# Mutations at a nanobody interface with a Neisseriaceae L,D-transpeptidase family protein

The binder covered a surface assembled from three parts of the target, an L,D-transpeptidase family protein from Neisseriaceae: a charged loop near the N-terminus, a stretch of strand, and the end of a C-terminal helix with its adjoining loop. All structures and outcomes reported here were computed rather than measured.

Target sequence: MHSGKTLWITLISLSLCAQAFGADPRKRKAVVDTKKAELCLEERCYPVLVGKDTPKGTFDLNIVKTDRRGYGGDVMSFKEDAKYLYAIHRVWTLKPEERRLERIASPNAADRYITHGCINVTDDVYEKLKSYFVVEIR

Starting nanobody sequence: QVQLVESGGGLVQPGRSLRLSCAASGYTISNHISAWYRQAPGKQRELVASINAFGSTYYADSVKGRFTISRDNGKNTVYLQMNSLKPEDTAVYYCNVGSNKYWGQGTQVTVSS

In silico complex, binder last:
């Protein structure tokens, strides 16, 4: 084994790996409850649109610029796999038959299950999220 | 290949200022969280400051009002301006990008009479 200092540094790196596992010491995180279809910022919760396949876990929020219609210019990506980019974004408007603006205003969480995994938020919640670093999705 | 290179550390007297720089190559930092951590001998590494993709910042209570994190996206560089330095700020300072994904090698800051 290398010196105790080297092992100590390695153990700190393992703690950081555990933090990458779902904990972020930065403290400013949004919390999404997928069963209630809500996003909470500190003490206040807001209705959101989610889907059955909305990924659970703790993720960094990263900006992705887009000129694709319906997203309002950028999205906050938090996960990508081989098939999908998962993001928090403004209410998506490209399919008006889905009535997403009406759904996100519904007090009934069941009306807010419409996405394929992304999280839709109102414009004002999107602006509040710009001061956050992390989303925890339950 | 991603590389983060910290610079700007040194030995200074209490009350003085230093500016740390972290220049990134191989990774565009503008869309990710950037952070400064520090570690004093025998202590755990602690978060000092972070800046998110939208420019919003977070500071540890021990440095609020004295330290400022900033980013220059054109230079792909994140900075830590450290004012009113105290002996308890003595540590190795590390740049972190991508929420623990990439780390620099560290730069020593020593605040001593």
């Amino acid at each position: 084994m290398h010196s105790g200092k080297t092992l100590w540094i390695t153990l700190i790196s393992l703690s950081l790996c555990a933090q990458a596992f779902g904990a972020d010491p930065r403290k400013r995180k949004a919390v999404v409850d997928t069963k209630k279809a809500e996003l909470c910022l500190e003490e206040r919760c807001y209705p959101v649109l989610v889907g059955k396949d909305t990924p659970k876990g703790t993720f960094d929020l990263n900006i992705v610029k887009t000129d694709r219609r319906g997203y309002g210019g950028d999205v906050m990506s938090f996960k990508e796999d081989a098939k999908y980019l998962y993001a928090i974004h403004r209410v998506w408007t490209l399919k008006p038959e889905e009535r997403r603006l009406e759904r996100i205003a519904s007090p009934n969480a069941a009306d807010r299950y419409i996405t394929h995994g992304c999280i839709n938020v109102t414009d004002d919640v999107y602006e509040k999220l710009k001061s956050y670093f992390v989303v925890e999705i339950r | 290949q991603v590389q983060l290179v910290e610079s700007g550390g040194g030995l200074v007297q209490p009350g003085r200022s230093l500016r740390l720089s972290c220049a990134a190559s191989g990774y565009t930092i503008s869309n990710h969280i950037s952070a400064w951590y520090r570690q004093a001998p025998g202590k755990q590494r602690e978060l000092v400051a972070s800046i998110n993709a939208f420019g919003s910042t977070y500071y540890a209570d021990s440095v609020k009002g004295r330290f400022t994190i900033s980013r220059d996206n054109g230079k792909n560089t994140v900075y830590l301006q450290m004012n009113s330095l105290k002996p308890e700020d003595t540590a190795v300072y590390y740049c972190n990008v991508g929420s623990n994904k990439y780390w620099g090698q560290g730069t020593q800051v020593t605040v001593s009479s």

Residues were numbered sequentially along each chain, without an antibody numbering scheme. In the starting model, the nanobody's CDR1 lay against target Asp60, Asn62, Ile63 and Phe133, while CDR2 covered Ile63, Met76, Lys130, Tyr132 and Phe133. CDR3 reached Arg26 and Asp60, and framework Leu47 rested on target Pro25 and Arg26. Each variant was built from and compared with the parent sequence, meaning the best design up to that point.

## His32→Arg and Gly98→Asp

Introducing His32→Arg and Gly98→Asp into the binder increased its predicted affinity, and this variant became the parent sequence. In CDR1, arginine kept the histidine's packing on target Asn62 but lost its hydrogen bond. In CDR3, Asp98 placed a negative charge near target Asp60, which glycine had only grazed, and binder Ser99 lost its hydrogen bond to target Arg26. These contacts did not explain the gain, and neither mutation could be credited alone.

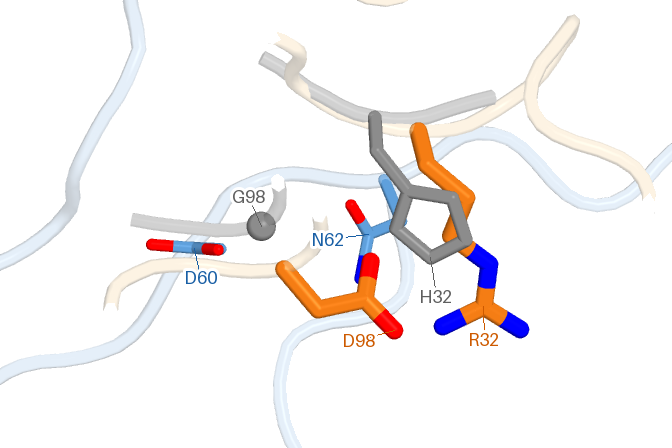
His32→Arg and Gly98→Asp beside target Asp60 and Asn62, with old side chains in gray, new ones in orange and target residues in blue. The close-ups each come from a single predicted structure, whose polar contacts are dashed; the description keeps to bonds found in a majority of the models.

## Ile51→Ala and Asn52→Asp

The CDR2 pair Ile51→Ala and Asn52→Asp was predicted to be highly detrimental to binding, and no reliable pose emerged. Ile51 had scarcely touched target Phe133, whereas Asn52 had packed on it and hydrogen-bonded to the backbone of target Lys130 and Tyr132. Aspartate cannot donate hydrogen bonds as an amide does, a plausible cause, although the alanine may also have disturbed the loop.

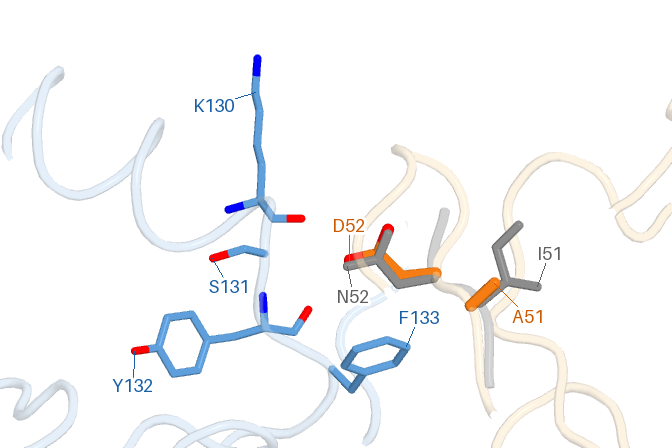
Ile51→Ala and Asn52→Asp laid onto the parent's pose, near target Lys130, Tyr132 and Phe133.

## Ser50→Leu and Ser56→Ile

Ser50→Leu and Ser56→Ile were evaluated together, and the prediction was strongly unfavorable. Within CDR2, Ser50 had packed on target Phe133, and Ser56 had touched target Ser131 and hydrogen-bonded to the Lys130 backbone. The variant could not be placed with confidence, perhaps because of added bulk, the missing hydroxyls, or both.

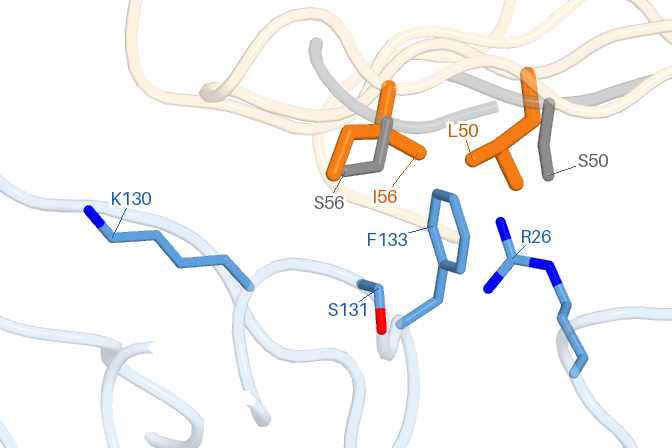
Ser50→Leu and Ser56→Ile near target Lys130, Ser131 and Phe133.

## Ser50→Lys and Phe54→His

The variant carrying Ser50→Lys and Phe54→His was expected to associate far less readily than the parent sequence, and its position on the target was uncertain. Phe54 in CDR2 had packed on target Ile63, Met76 and Lys130, a largely nonpolar patch that histidine would probably suit less well. Lysine also brought length and charge to the site beside target Phe133.

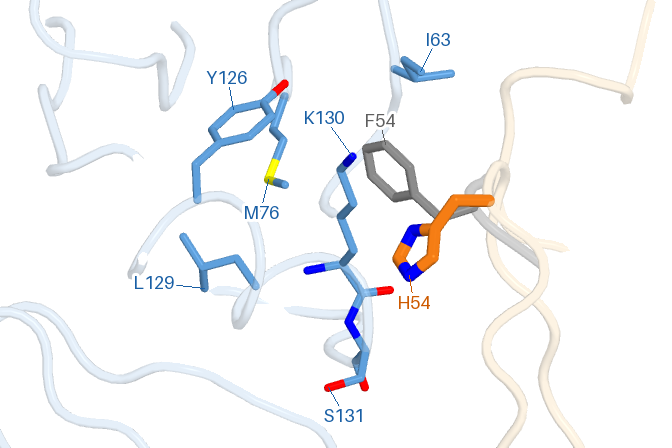
Phe54→His laid onto the parent's pose, near target Ile63, Met76 and Lys130.

## Asn31→Ile

The computed binding call for Asn31→Ile was a large loss, with no dependable model of the complex. This CDR1 asparagine had packed on target Ile63 and formed a main-chain hydrogen bond with it. Isoleucine retains those main-chain atoms, so its bulkier, nonpolar side chain may have upset the loop geometry that presented them.

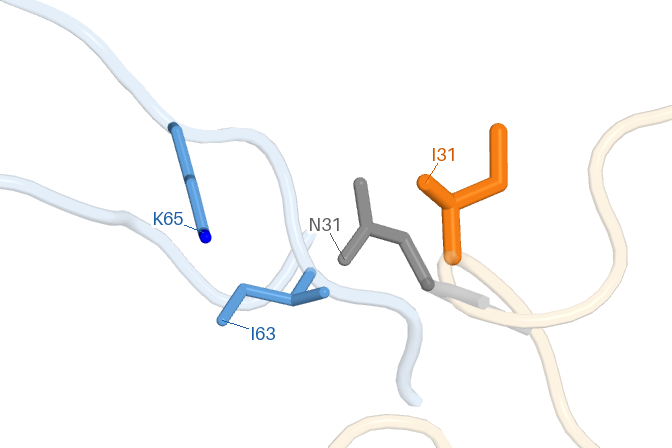
Asn31→Ile laid onto the parent's pose, near target Ile63 and Lys65.

## Ile33→Leu and Asp98→Ala

Once Ile33→Leu and Asp98→Ala were made, the predicted interaction was weakened. Leucine in CDR1 still packed on target Asp60 and Phe133, and alanine removed the like charge near Asp60, leaving only a glancing contact. The pose shifted, however. Relieving the apparent repulsion did not yield a net benefit, possibly because leucine fitted differently from isoleucine.

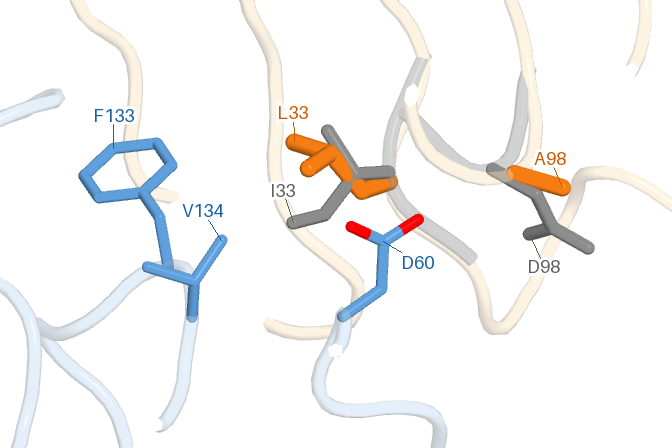
Ile33→Leu and Asp98→Ala near target Asp60 and Phe133, with the parent laid onto the new pose.

## Ile33→Val

Introducing Ile33→Val sharply decreased the predicted affinity and left the binding mode unresolved. Valine keeps isoleucine's branching but is one carbon shorter, suggesting that the full side chain was needed to fill the space against target Asp60 and Phe133.

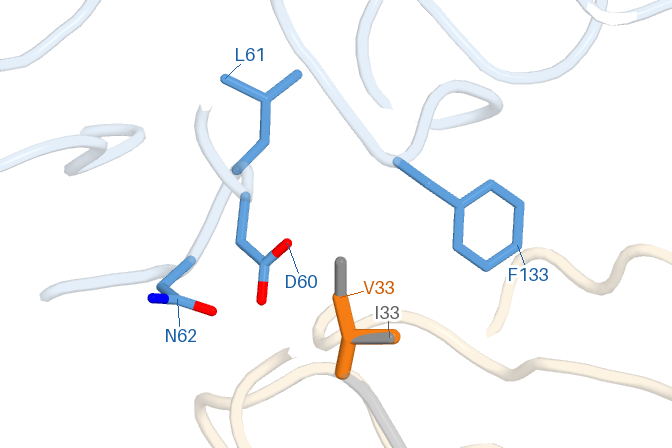
Ile33→Val laid onto the parent's pose, near target Asp60 and Phe133.

## Phe54→His and Ser99→Phe

Relative to the parent sequence, Phe54→His with Ser99→Phe was predicted to be very damaging, and no credible pose was found. Ser99 in CDR3 had hydrogen-bonded to target Asp60 through both backbone and side chain. Phenylalanine removed that hydroxyl, while histidine again made the ring facing target Ile63 and Met76 more polar. Either could have been responsible.

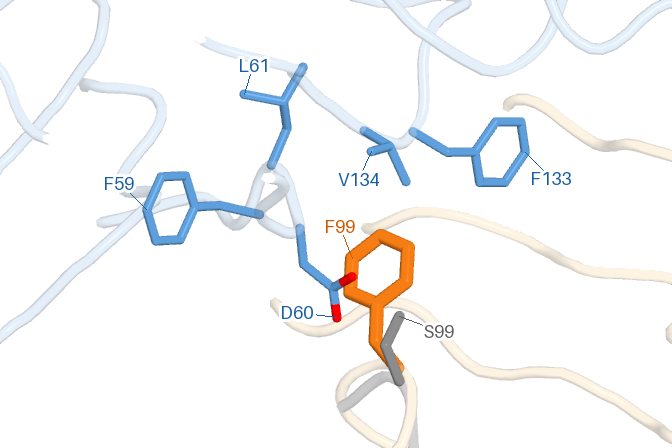
Ser99→Phe laid onto the parent's pose, near target Asp60 and Phe133.

## Ile33→Thr and Ser99→Arg

When Ile33→Thr and Ser99→Arg were evaluated, the computed call was heavily unfavorable, without a trustworthy pose. Arginine might in principle have paired with target Asp60, but it is much longer than the serine that had bonded there. Threonine, short like valine and more polar, probably also packed poorly against target Phe133.

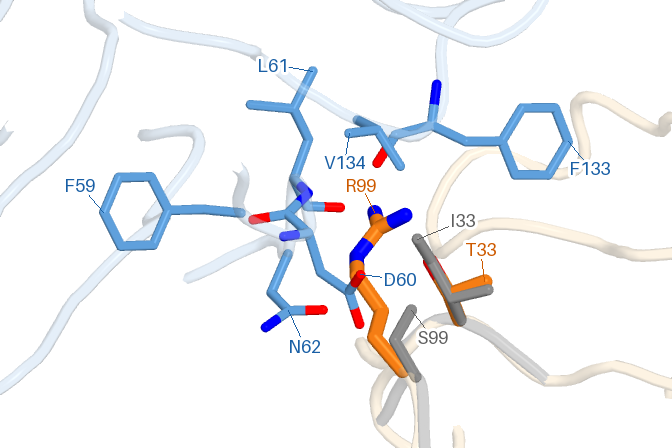
Ile33→Thr and Ser99→Arg laid onto the parent's pose, near target Asp60 and Phe133.

## Tyr58→Gln

The Tyr58→Gln variant was expected to associate far more readily with the target, and it became the parent sequence. Tyrosine in CDR2 had packed only on target Phe133. Glutamine kept that contact, packed on target Lys27 and Arg28, and hydrogen-bonded to the backbone of Arg26 and Arg28. Binder Leu47 also gained contact with Lys27. A slender, flexible amide apparently engaged this loop's main chain in a way the rigid ring could not.

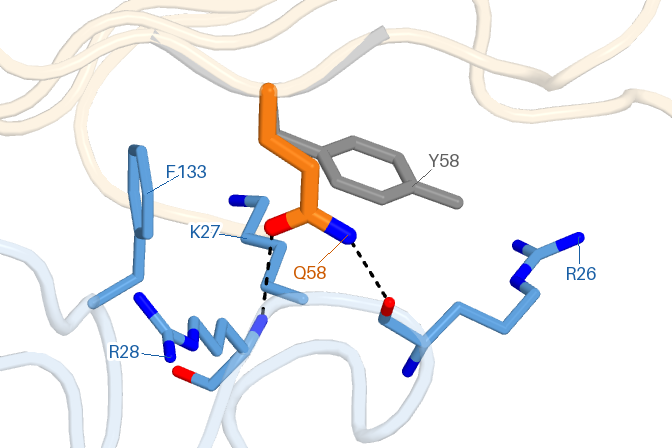
Tyr58→Gln near target Arg26, Lys27, Arg28 and Phe133, with the parent laid onto the new pose.

## Phe54→Val

The predicted binding call for Phe54→Val was a substantial loss. Valine still touched target Ile63 and Lys130 but no longer reached Met76. Binder Asn31 also lost its hydrogen bond and packing with Ile63, and binder Ser56 its contact with target Ser131. Hydrophobicity alone seemed insufficient: the large ring probably helped seat both CDR1 and CDR2.

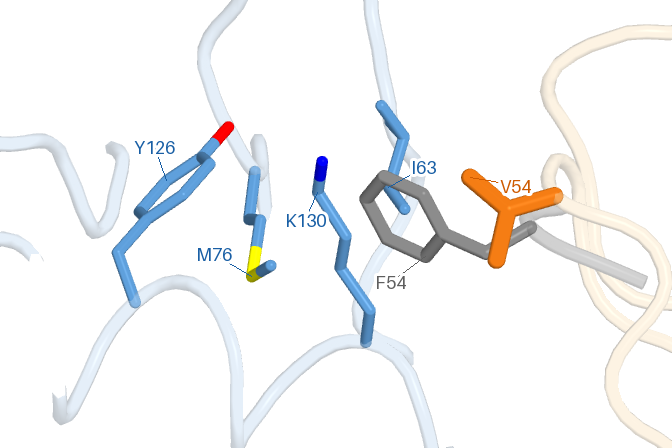
Phe54→Val near target Ile63, Met76 and Lys130.

## Ile33→Met

With Ile33→Met in place, the modelled interaction was severely undermined. Methionine packed on target Lys27, Asp60 and Phe133, as isoleucine did in the current parent sequence, and its backbone added a hydrogen bond to target Asn62. These contacts did not account for the loss, although a flexible, unbranched chain may have fitted less snugly.

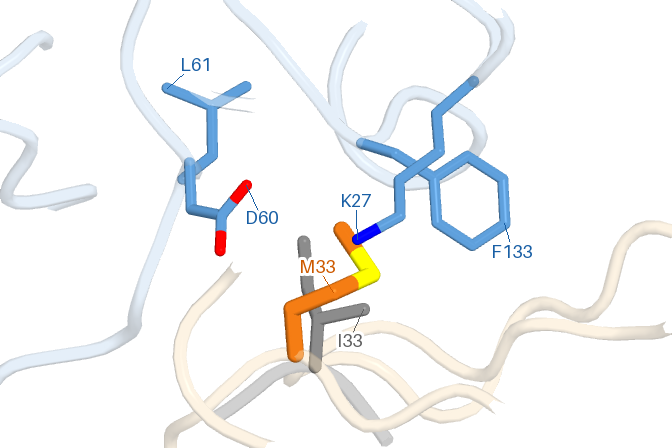
Ile33→Met near target Lys27, Asp60 and Phe133.

## Asn31→Phe

Introducing Asn31→Phe greatly reduced the predicted affinity, and the binder could not be positioned reliably. As with isoleucine, a larger hydrophobic side chain failed to replace asparagine against target Ile63, consistent with a preference for a compact polar residue at this main-chain contact.

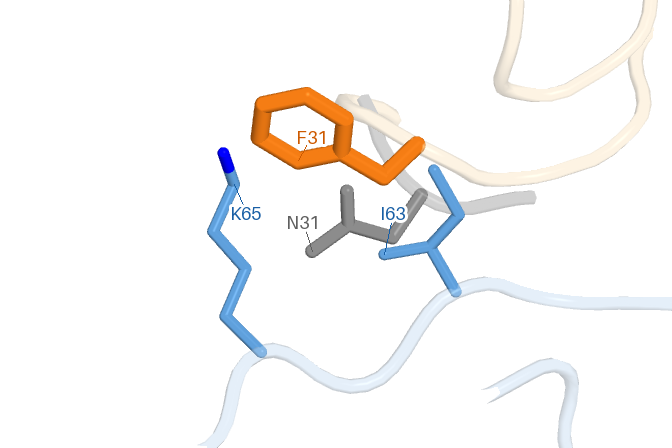
Asn31→Phe laid onto the parent's pose, near target Ile63 and Lys65.

## Ser50→Phe

Ser50→Phe was predicted to be strongly detrimental to binding. The ring kept serine's contact with target Phe133 and added one with Lys27. Elsewhere, binder Tyr37 lost its hydrogen bond to target Asp24, Leu47 its packing on Lys27, and Ser99 its backbone bond to Asp60. The extra bulk probably displaced neighboring contacts, in keeping with the leucine and lysine variants.

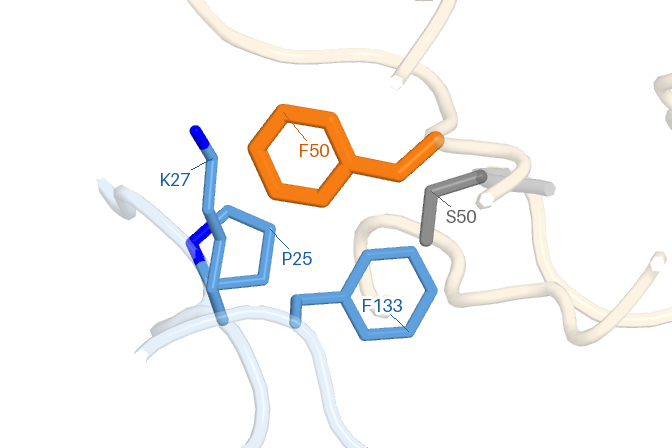
Ser50→Phe near target Pro25, Lys27 and Phe133.

## Asn52→Phe

Asn52→Phe received a strongly unfavorable prediction and gave no convincing pose. Phenylalanine might have packed on target Phe133, but it could not reproduce asparagine's hydrogen bonds to the backbone of target Lys130 and Tyr132. Together with the aspartate variant, this pointed to a need for the amide.

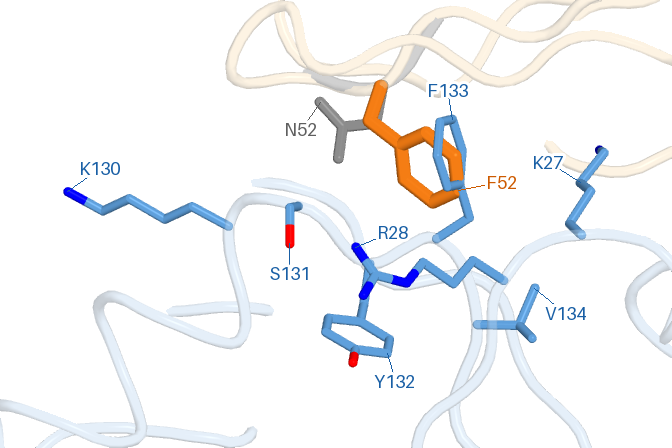
Asn52→Phe laid onto the parent's pose, near target Lys130, Tyr132 and Phe133.

## Ile33→His

The Ile33→His variant was expected to associate much less readily than the parent sequence. Histidine retained packing on target Lys27 and Phe133 and gained a backbone hydrogen bond to Asn62, but lost contact with Asp60. Binder Leu47 also separated from target Arg26. A flat, polar ring was apparently a poor match for the space isoleucine had filled.

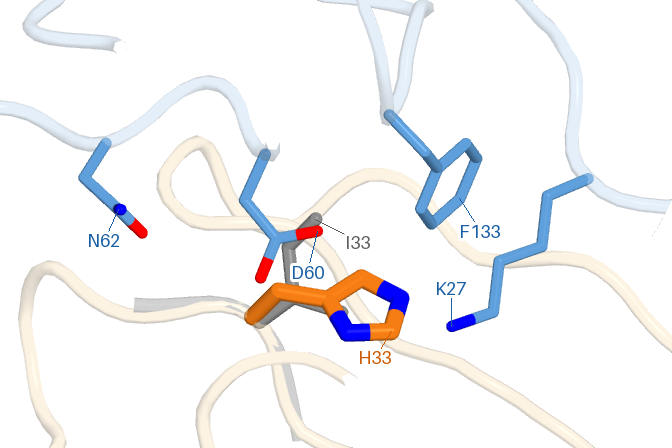
Ile33→His near target Lys27, Asp60, Asn62 and Phe133, with the parent laid onto the new pose.

## The resulting design and the preferences of the target

The best design carried His32→Arg, Gly98→Asp and Tyr58→Gln. It was predicted to bind far better than the starting nanobody, although its modelled interface was only moderately confident.

Final sequence: QVQLVESGGGLVQPGRSLRLSCAASGYTISNRISAWYRQAPGKQRELVASINAFGSTQYADSVKGRFTISRDNGKNTVYLQMNSLKPEDTAVYYCNVDSNKYWGQGTQVTVSS

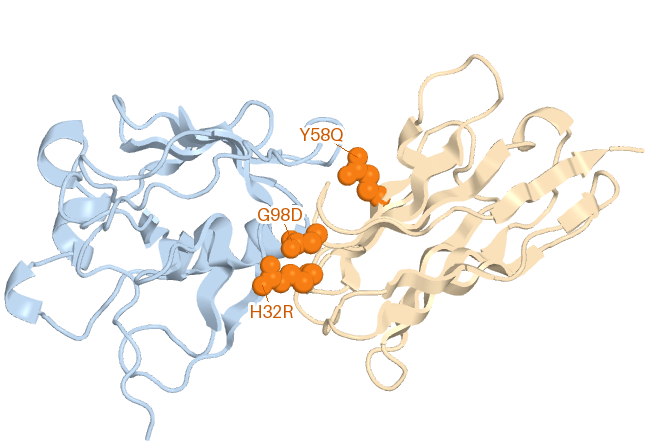
The final complex, with the target in pale blue, the binder in pale orange and the mutated side chains as orange spheres.

The predictions favored amides facing the target's exposed main chain: Gln58 against Arg26 and Arg28, and Asn52 against Lys130 and Tyr132. Nonpolar contacts appeared to depend on exact shape, with binder Ile33 against target Lys27, Asp60 and Phe133, and binder Phe54 spanning Ile63, Met76 and Lys130. Compact polar residues were preferred at binder position 31, beside target Ile63, and position 50, beside Phe133.

Evidence was weaker for keeping binder Ser56 and Ser99, which bonded to target Lys130 and Asp60 respectively but were changed only in pairs, and for the separate contributions of Arg32 and Asp98. Binder Tyr37, Arg45, Leu47 and Asn100 contacted the target's N-terminal loop but were never varied.

The predictions argued against bulk at binder positions 31 and 50, loss of the amide at 52, a smaller side chain at 54, and every replacement tried at 33. An added contact was no guarantee of predicted improvement, and the best design kept the existing close fit while hydrogen-bonding to more of the target's backbone.